# Side-chain changes in a minibinder against shikimate kinase

The target, a shikimate kinase from Bacillaceae: MKTLYLIGFMGSGKSTVGQLLHHDTGASYLDTDQMVVEKYGEIAAIFQREGELQFRHYETDVLKQVPEKDYIVSTGGGIVERKENMAFLKDRGFVIYLDTSFAEITQRLGNDTSRPLWGKAEPDKKELYQRRRERYLEVADMTIATDGKTPQEITAEILHRLD

The starting binder, 85 residues long: MKLTPEEVRRAGYEVIYELAEKARRQGGVTQEDFDDLVRRLAERLGRSPEDDAVISLAEWGADWALFISDASDLNYAIKKFIERQ

Computed backbone of the complex, before any changes:
């Protein structure tokens, strides 16, 4: 089985779906952020000490170490920020985009109307979301809409479409 | 008084990232989480928790919390705060 790569934003269920695919297929499980942590140290510390560019080099390094077959790989949300990573994903494996809407990713605190700054970041979040979504769609072999679905439903849909 | 980019990065990376991880697990940011964020940012910045700049950074971080899935998202959020300050 070609190695499966899960891409997408937080709230898409990448890690949970990845674990379910691991259990259902018997393929091994990797998380690229965890691979960076194990080899290079805590990611927030890397960003603070060495900057984003160095983190992206580490991310590319661990991505290239993923075996071509029999793995389920969850990726960081920013895996597509580097064109080299996009080229690798297009070339090597089967890429599954867990497509979660902007609305479902973003959330305001319940009924707390005392927070007048809620939504001020929305243009910047939309900019990041739209740019990354464009890139996720570019590299994806399969796209699964996740809104309103459980990780079990998403996993079943993936397995059905792979069949 | 505005925060320098260095102050925002120094105080913000760890504290806001921890909030984001917690927010993902629990499905939101509570008032207690926000109050804790303000207190922790104030301590790291050496400022009053009532300082407008501290509160603004805390509100920005809380607004982003459910959107931040990794440190790259956090870095983007911090960069935008600095630009819009």
């Amino acid at each position: 089985m070609k190695t499966l790569y899960l891409i997408g934003f937080m709230g898409s269920g990448k890690s949970t779906v990845g674990q379910l695919l691991h259990h259902d297929t018997g393929a091994s499980y990797l998380d690229t952020d965890q691979m960076v942590v194990e080899k290079y140290g805590e990611i927030a510390a890397i960003f603070q000490r060495e900057g984003e560019l160095q983190f992206r080099h580490y991310e590319t390094d661990v991505l290239k170490q993923v075996p071509e077959k029999d793995y389920i790989v969850s990726t960081g949300g920013g895996i597509v920020e580097r064109k080299e990573n996009m080229a690798f994903l297009k070339d090597r494996g089967f890429v599954i985009y867990l497509d979660t809407s902007f609305a479902e990713i973003t959330q305001r605190l319940g009924n707390d109307t005392s927070r007048p700054l809620w939504g001020k970041a929305e243009p910047d979040k939309k900019e990041l979301y739209q740019r990354r979504r464009e890139r996720y769609l570019e590299v994806a072999d399969m796209t699964i809409a996740t809104d309103g679905k459980t990780p079990q439903e998403i996993t079943a849909e993936i397995l059905h479409r792979l069949d | 008084m505005k925060l320098t980019p260095e102050e925002v990065r120094r105080a913000g990376y760890e504290v806001i990232y921890e909030l984001a991880e917690k927010a993902r697990r629990q499905g939101g940011v509570t008032q207690e989480d926000f109050d804790d964020l303000v207190r922790r940012l104030a301590e790291r910045l050496g400022r009053s928790p009532e300082d407008d700049a501290v509160i603004s950074l805390a509100e920005w971080g809380a607004d982003w919390a459910l959107f931040i899935s990794d440190a790259s998202d956090l870095n983007y959020a911090i960069k935008k705060f600095i630009e819009r300050q």

The binder's helix 3 lay against target residues 117–128, and the following loop reached target F9 and M10. Helix 4 met both a hydrophobic patch around target F47 and a charged surface that included target E52, R56, D124, E127 and R132. All structures and outcomes here came from computation, not experiment. Each variant was built on, and compared with, the best design so far, called the incumbent.

## Helices 3 and 4 and the loop between them

Variant 1 combined W60F and I68Q. Binder W60 had rested on target A121, while I68 only grazed target M10. The pair was predicted to help binding and was carried forward. The binder shifted: F60 reached target A121, D124 and K125, and binder D52 formed a salt bridge with target K120, although binder D63 lost its hydrogen bonds to the target backbone. Q68 made no steady contact, so the gain may have come from the overall reseating.

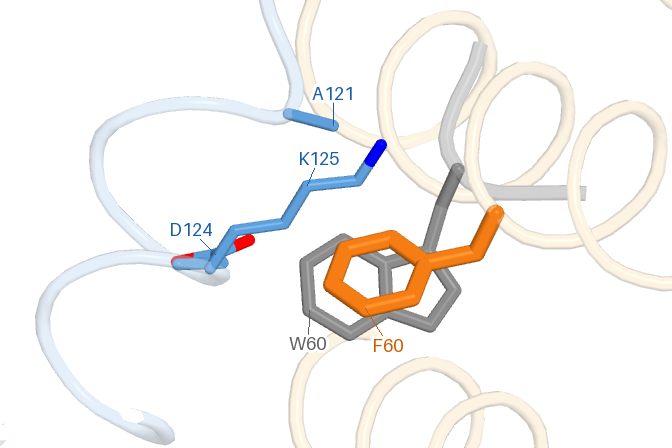
W60F near target A121, D124 and K125, with the old binder overlaid on the new pose (old side chain gray, new orange, target blue). Each close-up shows one of several predicted models, with close polar atoms joined by dashes; the discussion ignores those that don't recur across predictions.

Variant 2 lengthened two helix 4 side chains through D73E and N75Q. Binder D73 had touched target L128 and paired with R132; N75 had lain against target F47 and hydrogen-bonded to E52. For this binder, the changes were predicted to hinder binding severely. No reliable pose emerged. Both kept their functional groups, suggesting that reach mattered at one position or both.

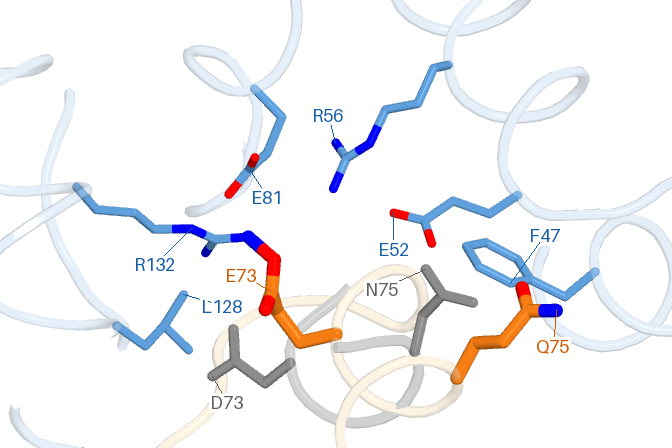
D73E and N75Q amid target F47, E52, L128 and R132.

Variant 3 carried F60W, D63M and N75Q. Binder F60 had contacted target A121, D124 and K125, D63 had paired with K125, and N75 had bridged target F47 and E52. The modelled interface became much weaker, with no dependable placement. N75Q, shared with the previous variant, was a suspect but had not been tested alone.

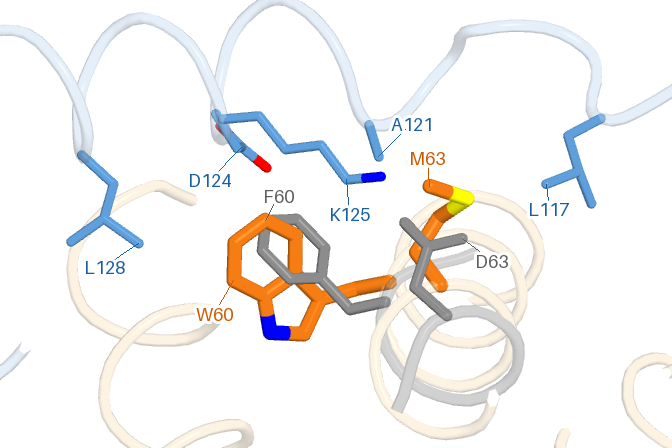
D63M and F60W near target A121, D124 and K125, overlaid on the earlier pose.

Variant 4 introduced Q31G, S72A and R84H. Binder Q31 had brushed target R115, S72 had hydrogen-bonded to target R56 and R132, and R84 had paired with target D124. Computationally, it bound far less favorably than the incumbent, and its position was uncertain. Alanine lacks serine's hydroxyl and histidine is mostly uncharged, so lost polar pairings were a plausible cause.

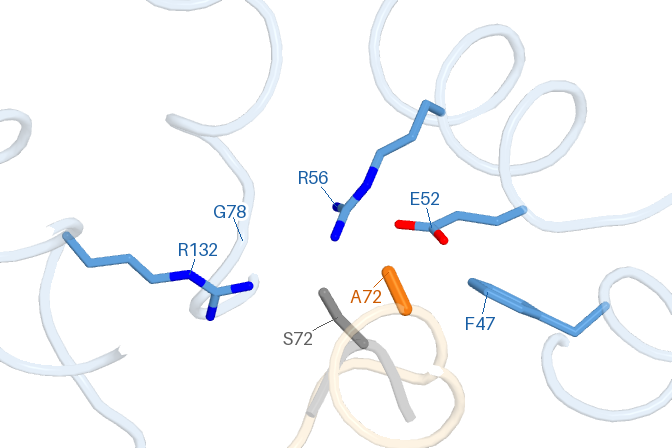
S72A beside target R56 and R132.

Variant 5 made R9H, F67L and K80R. Binder R9 had hydrogen-bonded to the backbone of target Q48, F67 had touched target L109 and T113, and K80 had lain against target D124 while pairing with E127. Predicted binding appeared greatly diminished. With no credible pose, the cause remained open, although retaining the positive charge at position 80 had not protected this combination.

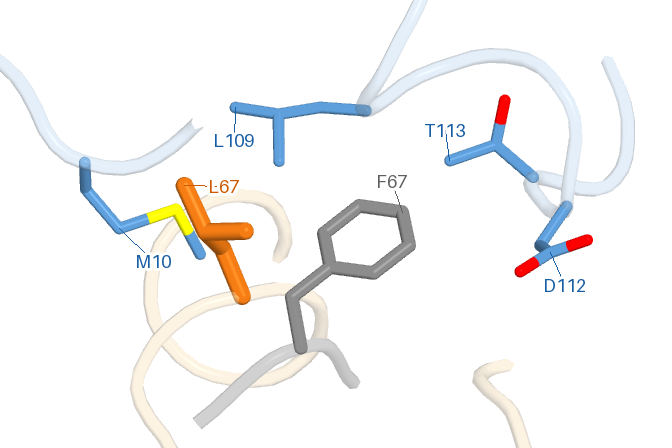
F67L near target L109 and T113, overlaid on the earlier pose.

Variant 6 joined D52I, L66N and K80G. Binder D52 and K80 had formed salt bridges with target K120 and E127, respectively, and L66 had leaned on target T113. The predicted effect was a sharp reduction in binding, without a settled pose. Removing the charged partners probably contributed, and glycine may also have loosened helix 4.

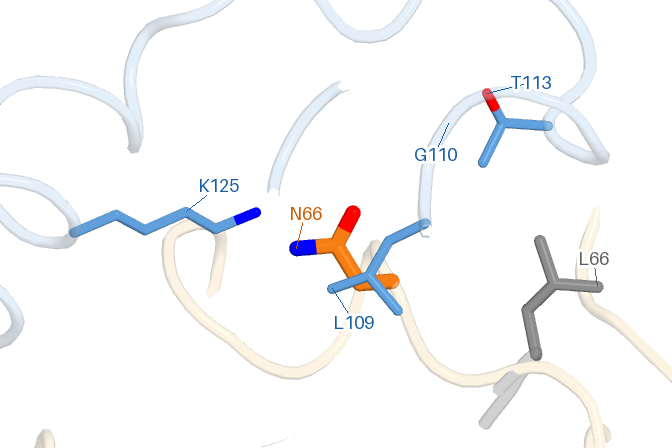
L66N near target L109 and T113, overlaid on the earlier pose.

## Helix 1 and the flanking contacts

Variant 7 paired Y13L with N75Q. Binder Y13 had covered target A44, F47 and Q48, and N75 had met F47 and E52. These changes were predicted to hurt binding badly, and the binder could not be placed reliably. Both altered the contacts around target F47, where leucine may have been a poor substitute for a broad aromatic ring.

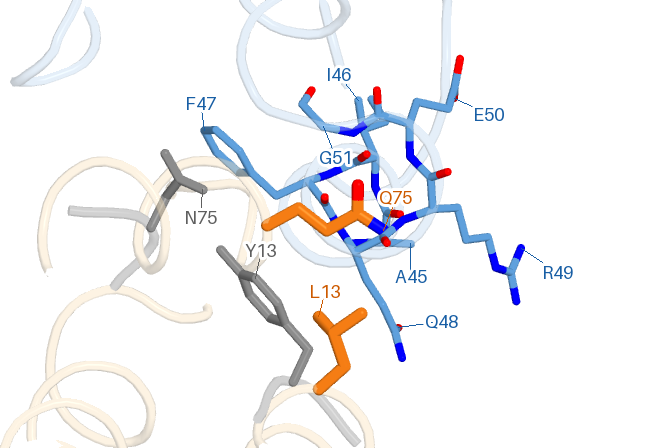
N75Q and Y13L around target F47 and Q48, overlaid on the earlier pose.

Variant 8 tested Y13H and K80F, replacing the tyrosine over target F47 and the lysine beside target D124 and E127. The combination was expected to hinder binding greatly and gave no trustworthy pose. Histidine offers less hydrophobic surface than tyrosine, and phenylalanine cannot complement an acidic patch; either might have been responsible.

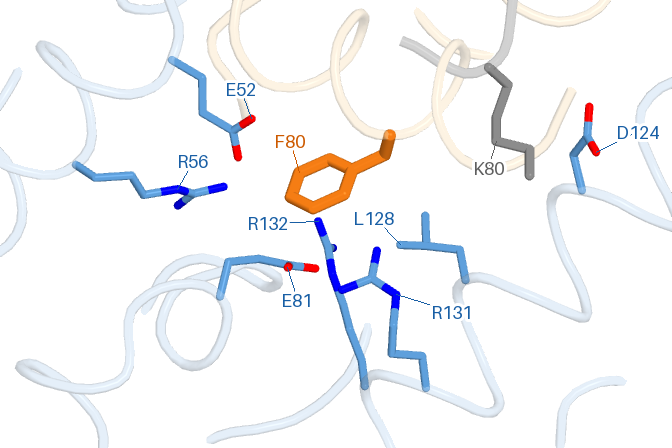
K80F near target D124, L128 and R131, overlaid on the earlier pose.

Variant 9 comprised E14D, L66V and S69T. Binder E14 had scarcely reached target Q48, while L66 and S69 had touched target T113 and M10, respectively. The computed interface became far weaker, with no clear pose. The contacts did not explain so large a loss, though valine and threonine branch close to the backbone and might have strained the turn out of helix 3.

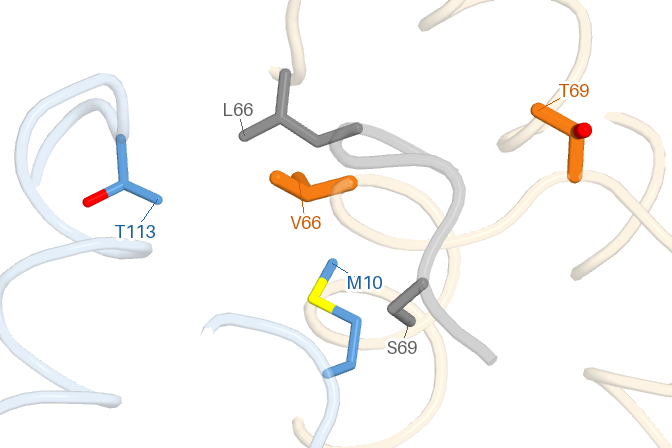
L66V and S69T beside target T113 and M10, overlaid on the earlier pose.

Variant 10 made F60D and N75S. Binder F60 had lain across target A121, D124 and K125, and N75 against target F47 and E52. In the model, it bound much less favorably than the incumbent and found no convincing position. Aspartate replaced a ring with a negative charge near target D124, while serine may have been too short to preserve asparagine's contacts.

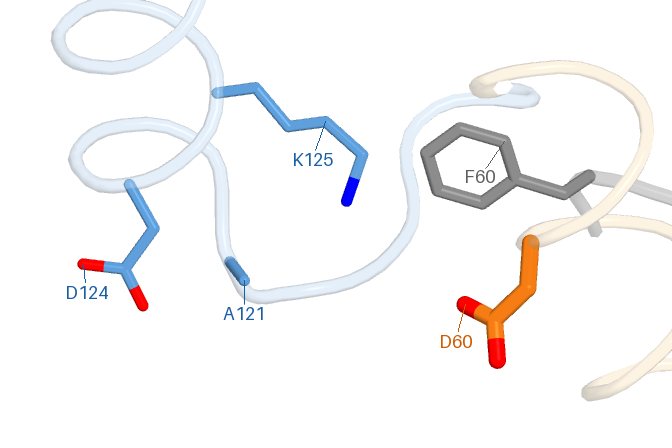
F60D beside target A121, D124 and K125.

## The target's 112–120 loop and neighboring helices

Variant 11 brought together Y13M, D52E and E59P. Binder Y13 had covered target A44, F47 and Q48, D52 had paired with target K120, and E59 had hydrogen-bonded to the backbone of target G119, K120 and A121. Predicted binding appeared markedly diminished. In a shifted pose, M13 kept tyrosine's partners, but E52 lost steady contact and P59 merely touched target W118 and A121. Proline cannot reproduce glutamate's hydrogen bonds and disrupts helices, making it a likely contributor.

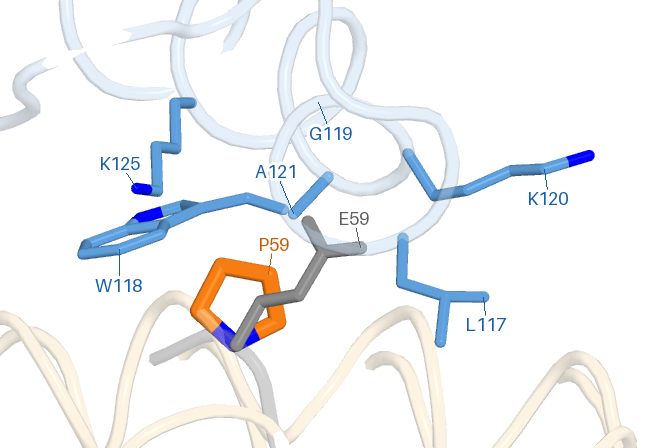
E59P beside target W118, G119, K120 and A121.

Variant 12 combined F60W, S72D and D73E. Binder F60 had contacted target A121, D124 and K125; S72 had hydrogen-bonded to target R56 and R132; and D73 had touched L128 and paired with R132. Together they improved predicted binding, and this variant became the incumbent. W60 added contact with target W118, and D72 formed salt bridges with both arginines, despite lying near target E52. E73 turned to target F9, M10 and K125, replacing binder D63 as that lysine's partner. Better charge matching plausibly helped. F60W and D73E had each fared poorly alongside N75Q, showing how a combination can obscure an acceptable change.

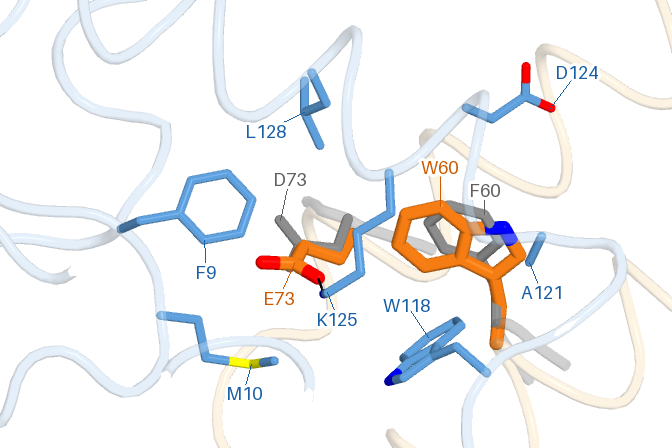
F60W and D73E among target F9, M10, W118 and K125.

Variant 13 introduced T30I, D72F and Y76R. Binder T30 had made no steady contact, D72 had paired with target R56 and R132, and Y76 had lain on target D124 and L128, hydrogen-bonding to the D124 backbone. The changes were predicted to hurt binding severely. The binder adopted a different pose, with F72 against target K125 and L128, and neither I30 nor R76 engaged. Losing the arginine pairing and the tyrosine contacts probably unseated helix 4.

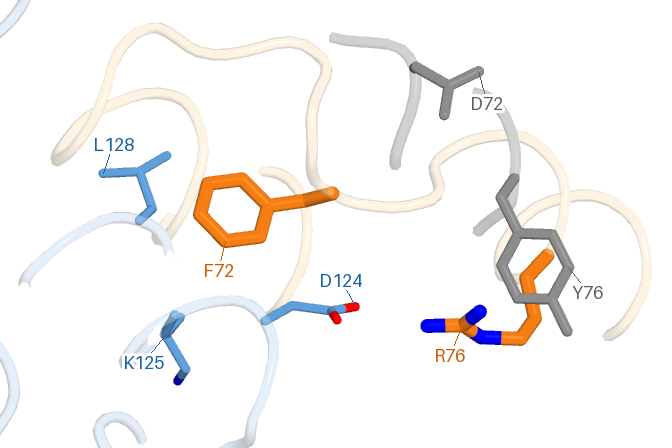
D72F and Y76R near target D124, K125 and L128, with the old binder overlaid on the new pose.

Variant 14 carried R9F, G28H and S56V. Binder R9 now only skimmed target F47 and Q48, G28 had no steady partner, and S56 touched target K120 and A121. For this binder, the set was predicted to hinder binding considerably. F9 made no lasting contact, H28 reached target S114, and V56 kept serine's partners. Binder W60 and D63 lost target W118, and Y13 lost Q48. Those losses may have outweighed new contacts elsewhere, but did not clearly explain the size of the drop.

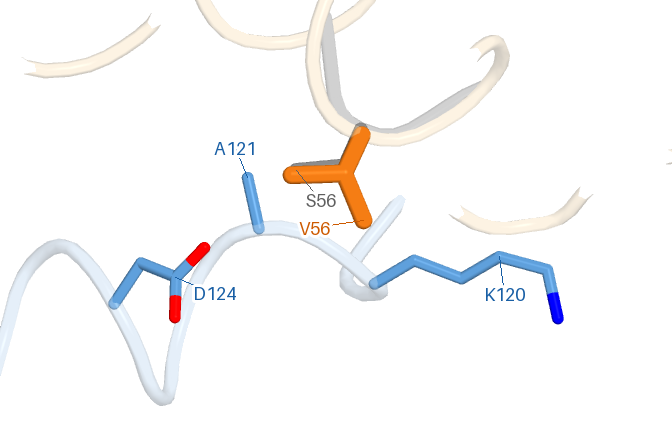
S56V beside target K120 and A121.

Variant 15 made G28Q, D63M and F67Q. Binder G28 had been unengaged, D63 had paired with target R115 and touched W118, and F67 had rested on target L109. The modelled interface became stronger, and the changes were kept. M63 nestled against target L109 and W118, while Q67 made no steady contact. Q28 reached target S114, binder V29 made a backbone-to-backbone hydrogen bond with S114, and binder Q68 hydrogen-bonded to target D112 and R115. Methionine plausibly suited this hydrophobic spot once E73 had taken over target K125, although no change was isolated.

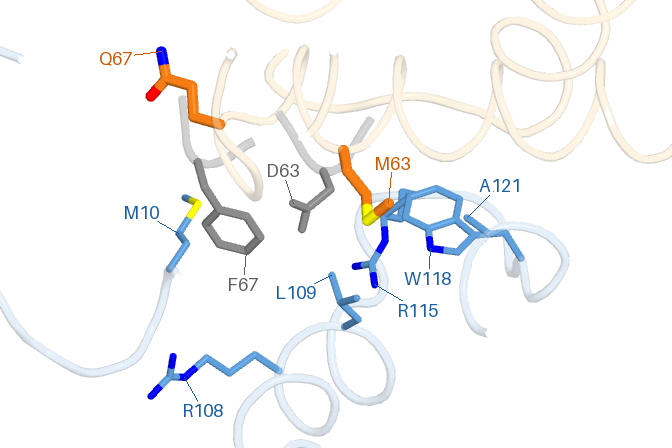
D63M and F67Q near target L109, R115 and W118.

## What the target favors

Variant 15 was the best overall, with a confidently modelled interface and far better predicted binding than the start. It retained G28Q, D63M, F67Q, I68Q, S72D and D73E, while position 60 had returned to tryptophan.

Its sequence: MKLTPEEVRRAGYEVIYELAEKARRQGQVTQEDFDDLVRRLAERLGRSPEDDAVISLAEWGAMWALQQSDADELNYAIKKFIERQ

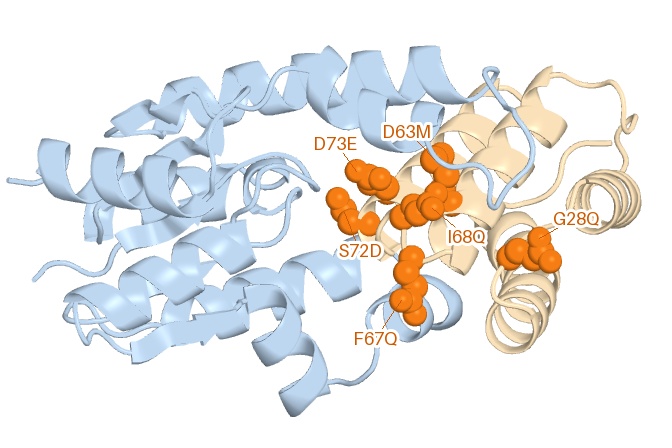
The final complex, with the target pale blue, the binder pale orange and side chains differing from the start as orange spheres.

The predictions favored complementary charges: acidic binder residues at 72 for target R56 and R132, at 73 for K125 and at 52 for K120, with binder K80 and R84 facing target E127 and D124. They favored an aromatic ring at 60, methionine at 63 against target L109 and W118, and tyrosines at 13 and 76 over target F47 and L128. Binder E59, Q68 and N75 supplied hydrogen bonds to the target's 119–121 backbone, D112 and R115, and E52, respectively.

Every variant that replaced binder Y13, D52, L66, N75 or K80 fared far worse, as did those with proline at 59, aspartate at 60 or a nonpolar residue at 72. Because changes always came in groups, these were predicted patterns to avoid rather than verdicts on single residues.